User: The target is a C_GCAxxG_C_C family protein from Campylobacter, and the binder is a 67-residue minibinder.
Target sequence: MTEEEARTAFGCGQNCTQIVLNQICGDCLSTEMIKNISTCFEGGMYCGKTCGAVVGAYMAIGLKCKNAKDLKAKFDKKFINEFKSLECKDILGYDLSKKDELKEIINQNLFSKICPKAVKFAVDFLDNQN
Starting binder, the first template: QSARAIFNQQFRQVVAYAERLEDEDSEEELEELFDLIADQVAKLDPEVAEEFRARMREFLRRRRQAQ

Predicted structure:
Amino acid sequence: MTEEEARTAFGCGQNCTQIVLNQICGDCLSTEMIKNISTCFEGGMYCGKTCGAVVGAYMAIGLKCKNAKDLKAKFDKKFINEFKSLECKDILGYDLSKKDELKEIINQNLFSKICPKAVKFAVDFLDNQN
Amino acid sequence: QSARAIFNQQFRQVVAYAERLEDEDSEEELEELFDLIADQVAKLDPEVAEEFRARMREFLRRRRQAQ
Repeated sequence: MTEEEARTAFGCGQNCTQIVLNQICGDCLSTEMIKNISTCFEGGMYCGKTCGAVVGAYMAIGLKCKNAKDLKAKFDKKFINEFKSLECKDILGYDLSKKDELKEIINQNLFSKICPKAVKFAVDFLDNQN
Repeated sequence: QSARAIFNQQFRQVVAYAERLEDEDSEEELEELFDLIADQVAKLDPEVAEEFRARMREFLRRRRQAQ
């Protein structure tokens, strides 16, 4: 998956968690199930906490991997090395749950500039585990 | 395409923010946030921006009726 493909999926109304699950778990979960289980993780659970791409990766790891806890630890290290945190507000640099910070995210177009990179990174990591 | 990606993602985040607000002062804050999104989208594709301004007005109308 390319960064631009991830950006297109956001434009079709998918959230970060949904995109990761569709890419990695689409062969074992229905599209409807993926949408339903991913919904509450958008926007770092709507409060700037754990990035939805990270949550999607955890779900995929749990569904597809025997050594899920070890792989989760490896994912965390690599993701933090790249994005400096697992949390949406740290990755964006602003807390989307606060009006003035949300305005800044919007003004700088950070959702579109940053979130596709996090989704692509998570998908690439999981694709490379085979 | 790029305009739609920006709008849809940002619109969902503003809606999520709105669902945590509890008073009528929130409508002015929401209008401000939606206007920021619409202005960004308009720079890329004015027709897409106008389509989404209609969606934003409908969201606010439905929210007022729920109060």
No binding has been measured here: the structures and every effect we discuss are computed predictions. Does R20D, in the binder's helix 1, improve complementarity at the interface with the target?

Reply: No, predicted binding is unchanged, so R20 stays in the template. The R20 side chain hydrogen-bonds to the backbone of target Y46 and rests against that residue. D20 is shorter, carries the opposite charge and has no lasting contact with the target. Binder Q1 picks up a contact with target R7, which may offset part of the loss, though that is an inference.

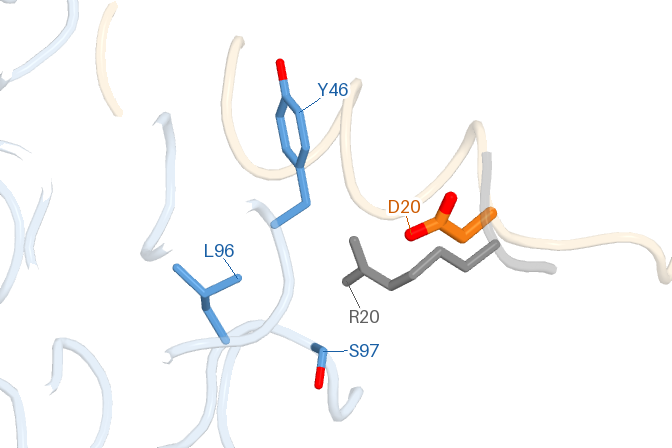
R20D beside target residues Y46, L96 and S97, with the old side chain gray, the new one orange and the target blue. Here and below, any dashes link polar atoms that lie close in one sampled model; the text goes by what most predictions agree on, which may be fewer bonds.

User: Would you keep the Y17R variant or drop it? That position is also in helix 1.

Reply: Either way; predicted binding doesn't shift, and the template keeps Y17. The tyrosine lies against target S97, K99 and L102. R17 still touches K99 and gains a side-chain hydrogen bond to the backbone of S97, but it loses S97 and L102 as packing partners. The new polar contact probably makes up for the lost aromatic surface.

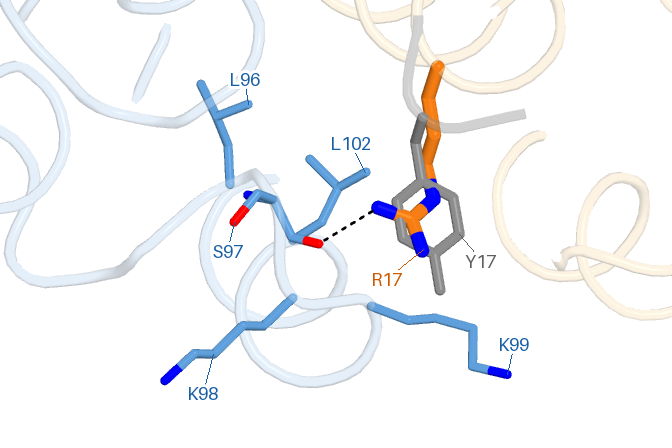
Y17R beside target residues L96, S97, K98, K99 and L102.

User: If you have time, could you check for me whether R4K/Q10R, two mutations in helix 1, gives the target a stronger partner than the template?

Reply: No, a weaker one is predicted, and neither mutation is carried forward. R4 only grazes target G11, and K4 loses even that. Q10 sits against target I106 and F111; R10 keeps F111, swaps I106 for N109 and adds a hydrogen bond to N109. Elsewhere, binder E32 lets go of target K103, while Y17, L33 and L36 each gain a contact. One possible reason is that a charged arginine suits the greasy I106 poorly, but the two mutations came together, so neither can be blamed alone.

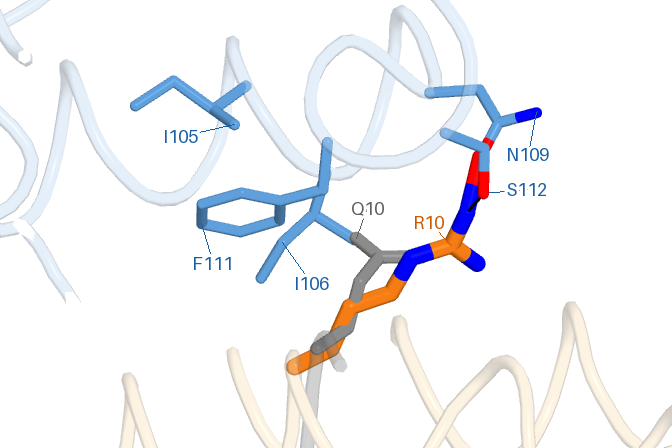
Q10R, from the R4K/Q10R variant, beside target residues I105, I106, N109, F111 and S112.

User: Does L33Q, in helix 2, improve complementarity at the interface with the target?

Reply: No, predicted binding worsens, and L33 stays. The leucine touches target K103. Q33 keeps that contact, adds L102 and forms a side-chain hydrogen bond to the backbone of K99. On paper the contact list grows, so contacts alone don't explain the drop. The likely cost is the loss of a greasy side chain in a spot where a polar one is less at home.

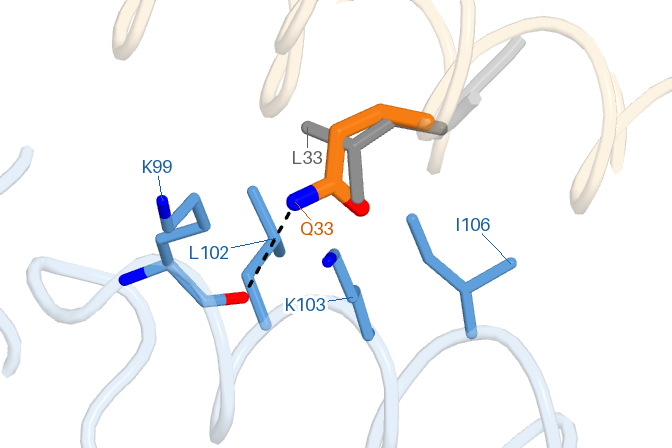
L33Q beside target residues K99, L102, K103 and I106.

User: Would you keep the N8M variant or drop it? N8 is in helix 1.

Reply: Either way; predicted binding doesn't shift, so the template keeps N8. The asparagine side chain hydrogen-bonds to the backbone of target G11 and rests against that glycine. M8 still covers G11 but cannot make the hydrogen bond, and binder E29 loses its salt bridge with target K99. The larger, greasier methionine may repay what the polar contact gave.

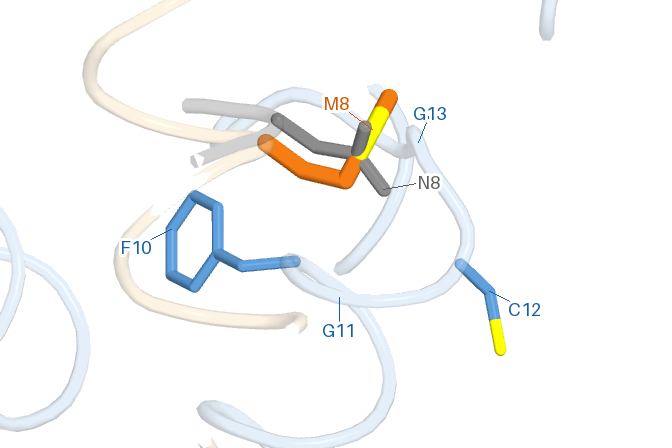
N8M beside target residues F10, G11, C12 and G13.

User: If you have time, could you check for me whether N8E, at that same position, gives the target a stronger partner than the template?

Reply: Yes, a stronger partner is predicted, and the template now carries N8E. E8 still touches target G11, though it too gives up the hydrogen bond to the G11 backbone. Nearby, binder Q9 reaches target C115 and Q10 hydrogen-bonds to N109; in helix 2, E32 loses K103 and Q40 loses I106. The negative charge may be drawn to target R7, which lies close to this end of the helix, but no salt bridge appears, so that is only an inference.

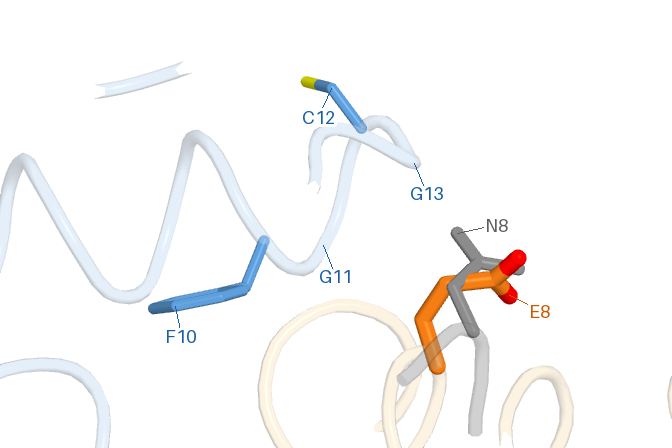
N8E beside target residues F10, G11, C12 and G13.

User: Does V15A, in helix 1, improve complementarity at the interface with the target?

Reply: No, predicted binding worsens, and V15 stays. Neither V15 nor A15 has a lasting contact with the target, and the only change listed is that binder Q9 loses target C115. The effect is therefore probably indirect: alanine is smaller, and may support the binder's own fold less well.

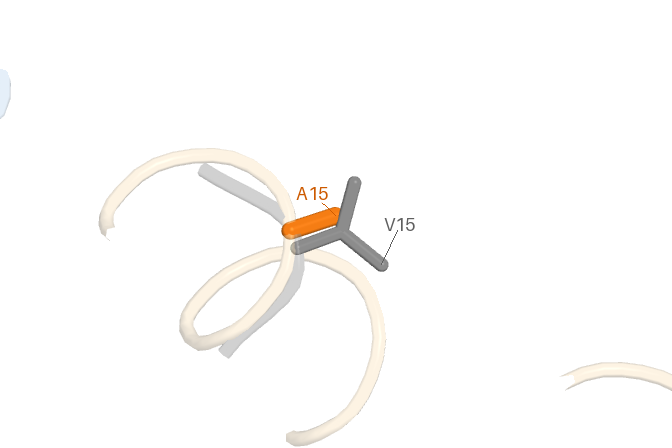
V15A in the binder, with no target residue close enough to be drawn.

User: Would you keep the A5V/Q10D variant or drop it? Both positions are in helix 1.

Reply: Keep it; predicted binding improves, and both mutations join N8E in the template. A5 only brushes target R7 and G11, whereas V5 settles against R7. D10 keeps Q10's contacts with target I106 and F111 but loses the hydrogen bond to N109, which binder Q40 now makes instead. Q9 loses C115. Valine's extra greasy surface is a plausible help, but the pair was tested together, so the gain can't be assigned to either mutation.

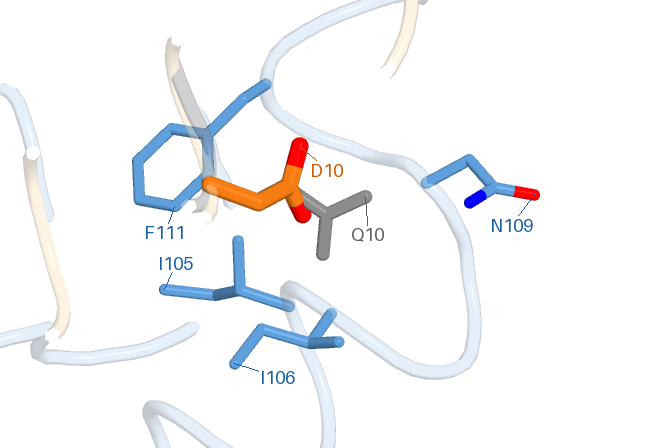
Q10D, from the A5V/Q10D variant, beside target residues I105, I106, N109 and F111.

User: With those changes in place, if you have time, could you check for me whether V15A now gives the target a stronger partner than the template?

Reply: No, a weaker one is predicted, and V15 stays. Again, position 15 itself has no lasting contact with the target before or after. Around it, binder D10 loses target F111, R12 loses its packing against G13, and Q13 loses a hydrogen bond to E42. R4 gains G11, and Q9 gains hydrogen bonds to the backbone of F111 and S112. As before, the smaller side chain may weaken the support behind the interface.

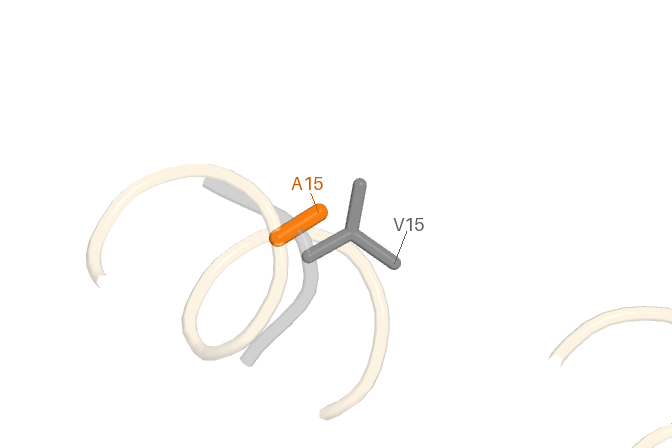
V15A in the updated template, with no target residue close enough to be drawn.

User: Does E58D, in helix 3, improve complementarity at the interface with the target?

Reply: No, predicted binding is unchanged, and E58 stays. Neither residue has a lasting contact with the target, and no other contact changes. The swap keeps the negative charge and shortens the side chain slightly, so a flat result is unsurprising.

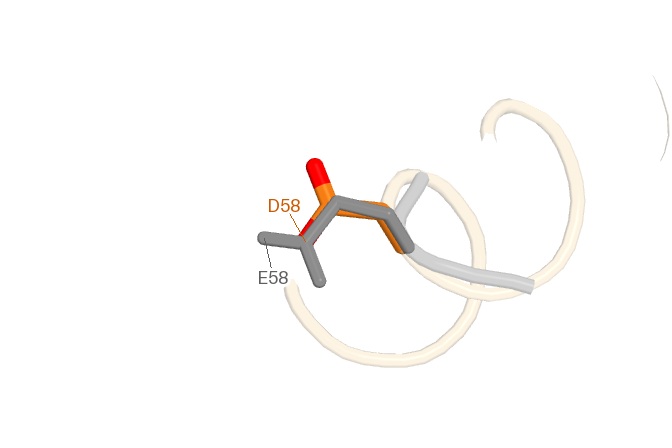
E58D in helix 3, with no target residue close enough to be drawn.

User: Would you keep the L36A variant or drop it? L36 is in helix 2.

Reply: Keep it; predicted binding improves, and L36A joins the template. L36 touches target K103, I106 and N107, while A36 touches only K103. Binder Q40 trades its hydrogen bonds to N109 and the I106 backbone for packing against I106. In return, L33 reaches target L102 and Q1 reaches E4. Fewer direct contacts with a better result suggests that the bulky leucine was a poor fit here, and that a smaller residue lets its neighbors settle better.

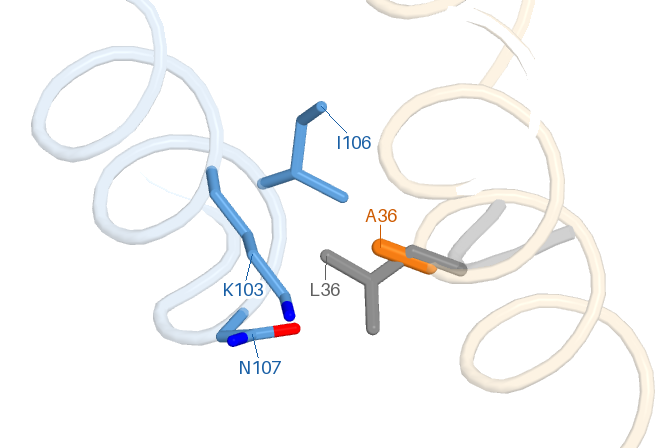
L36A beside target residues K103, I106 and N107.

User: If you have time, could you check for me whether F52A, in helix 3, gives the target a stronger partner than the template?

Reply: No, an equivalent one is predicted, and F52 stays. Position 52 has no lasting contact with the target either way. Other contacts move in both directions: binder Q1 loses its hydrogen bond and packing with target E4, and F7 loses N109, while V5 gains R7 and Q9 gains S112 and a hydrogen bond to the F111 backbone. These shifts may simply balance out.

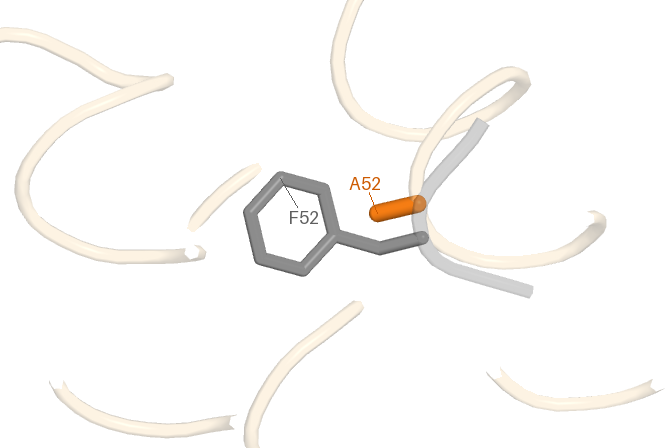
F52A in helix 3, with no target residue close enough to be drawn.

User: Does S2E/D25G, with both positions in loops, improve complementarity at the interface with the target?

Reply: No, predicted binding worsens, and neither mutation is carried forward. None of the residues involved, old or new, has a lasting contact with the target. The one listed change is that binder Q1 no longer rests against target E4. A new glutamate beside Q1 could be repelled by E4's like charge, but D25G was changed too, and the contacts don't separate their effects.

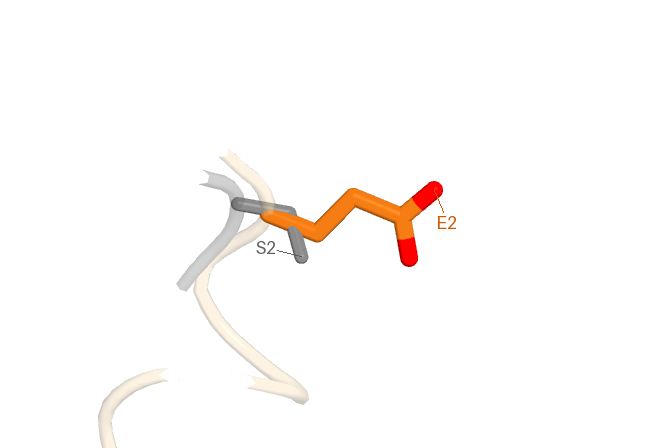
S2E, from the S2E/D25G variant, with no target residue close enough to be drawn.

User: Would you keep the R12M/E32F variant or drop it? R12 is in helix 1 and E32 in helix 2.

Reply: Drop it; predicted binding suffers. R12 hydrogen-bonds to the backbone of target G13, packs against it and forms a salt bridge with E42; M12 keeps only the packing. E32 forms salt bridges with target K99 and K103, and F32 touches both lysines without pairing with their charge. Losing charge pairs at both positions is the likely reason, though the share due to each is unknown.

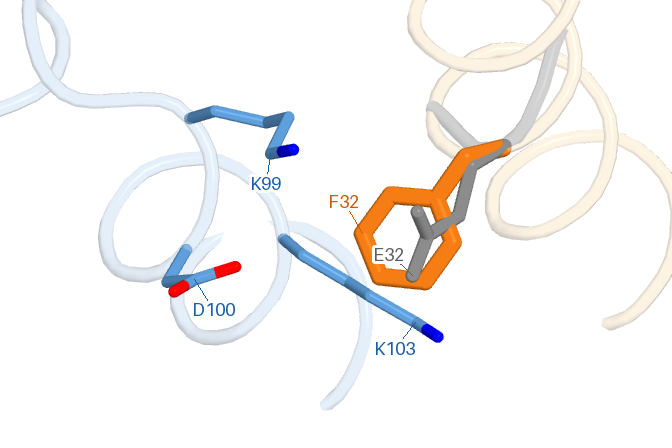
E32F, from the R12M/E32F variant, beside target residues K99, D100 and K103.

User: If you have time, could you check for me whether Y17M/R20N, both in helix 1, gives the target a stronger partner than the template?

Reply: No, a far weaker one is predicted, and both original residues stay. M17 touches the same target residues as Y17: S97, K99 and L102. N20 loses R20's packing against Y46 and its hydrogen bond to the Y46 backbone. In helix 2, E32 loses its salt bridges with K99 and K103, while E29 gains one with K99. The lost polar and charged contacts may contribute, but R20D made no difference in the earlier template, so they don't fully explain so large a drop.

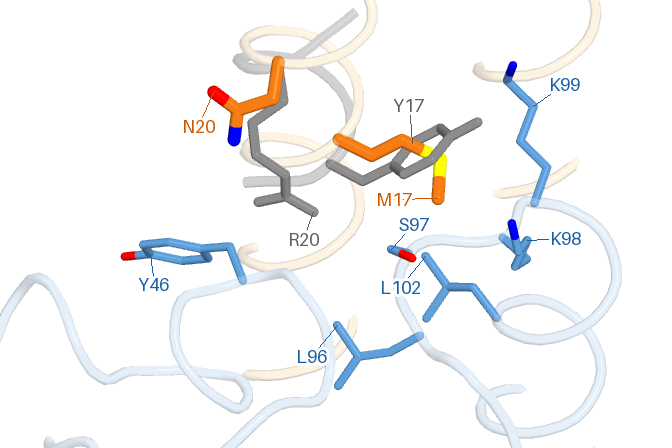
Y17M/R20N beside target residues Y46, L96, S97, K98, K99 and L102.

User: Does P46E, in helix 3, improve complementarity at the interface with the target?

Reply: No, predicted binding is unchanged, and P46 stays. Neither residue has a lasting contact with the target. Binder Q40 gains a hydrogen bond to target N109, but evidently too little comes of it to shift the prediction.

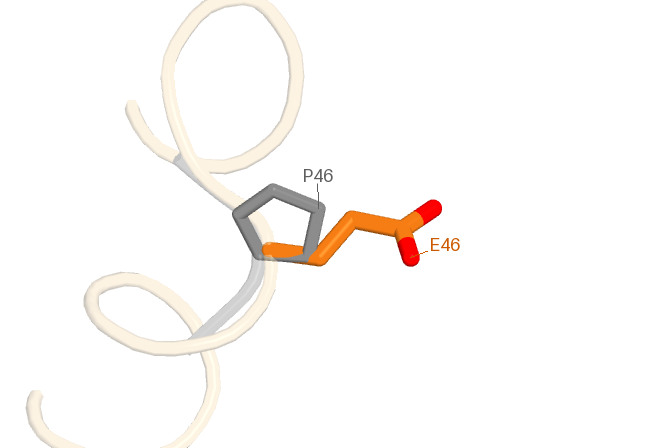
P46E in helix 3, with no target residue close enough to be drawn.

User: Which design comes out best overall, and how does it compare with the start?

Reply: The best is the template carrying A5V, N8E, Q10D and L36A. It is predicted to bind far better than the starting design.
Final binder: QSARVIFEQDFRQVVAYAERLEDEDSEEELEELFDAIADQVAKLDPEVAEEFRARMREFLRRRRQAQ

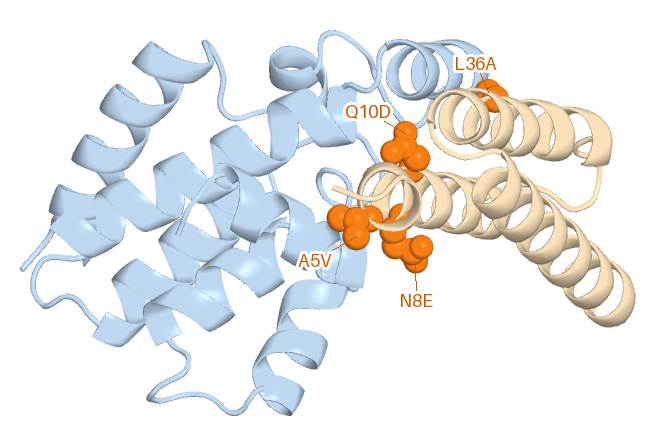
The whole final complex, with the target pale blue, the binder pale orange and the side chains that differ from the start as orange spheres.

User: So what does this target want from a binder?

Reply: The predictions favor two helices that share the work. In helix 1, position 8 favors a glutamate near target G11; methionine there brought no gain over asparagine. Position 5 may favor a small greasy valine by R7, and position 10 an aspartate by I106 and F111, but those two were tested only together. Arginine at position 10 did worse, though alongside R4K.

Further along helix 1, R12 meets G13 and E42, Y17 covers S97, K99 and L102, and R20 holds Y46. Y17R and R20D each changed nothing alone, yet Y17M/R20N was far worse, so it seems safer not to alter both at once.

In helix 2, the target's lysines K99 and K103 suit an acid at position 32, although E32F was tested only with R12M. Position 33 favors leucine over glutamine, while position 36 favors a small alanine over leucine. I37 and Q40 also touch the target around I106 and N107, but neither was varied.

Away from the contacts, keep V15, since trimming it to alanine did worse in two templates. S2E/D25G is also best avoided as a pair. The helix 3 changes at 46, 52 and 58 were tolerated but brought no gain. Above all, the predictions favor matching charge and size at each spot over simply adding contacts: L33Q gained contacts and did worse, while L36A lost direct ones and did better.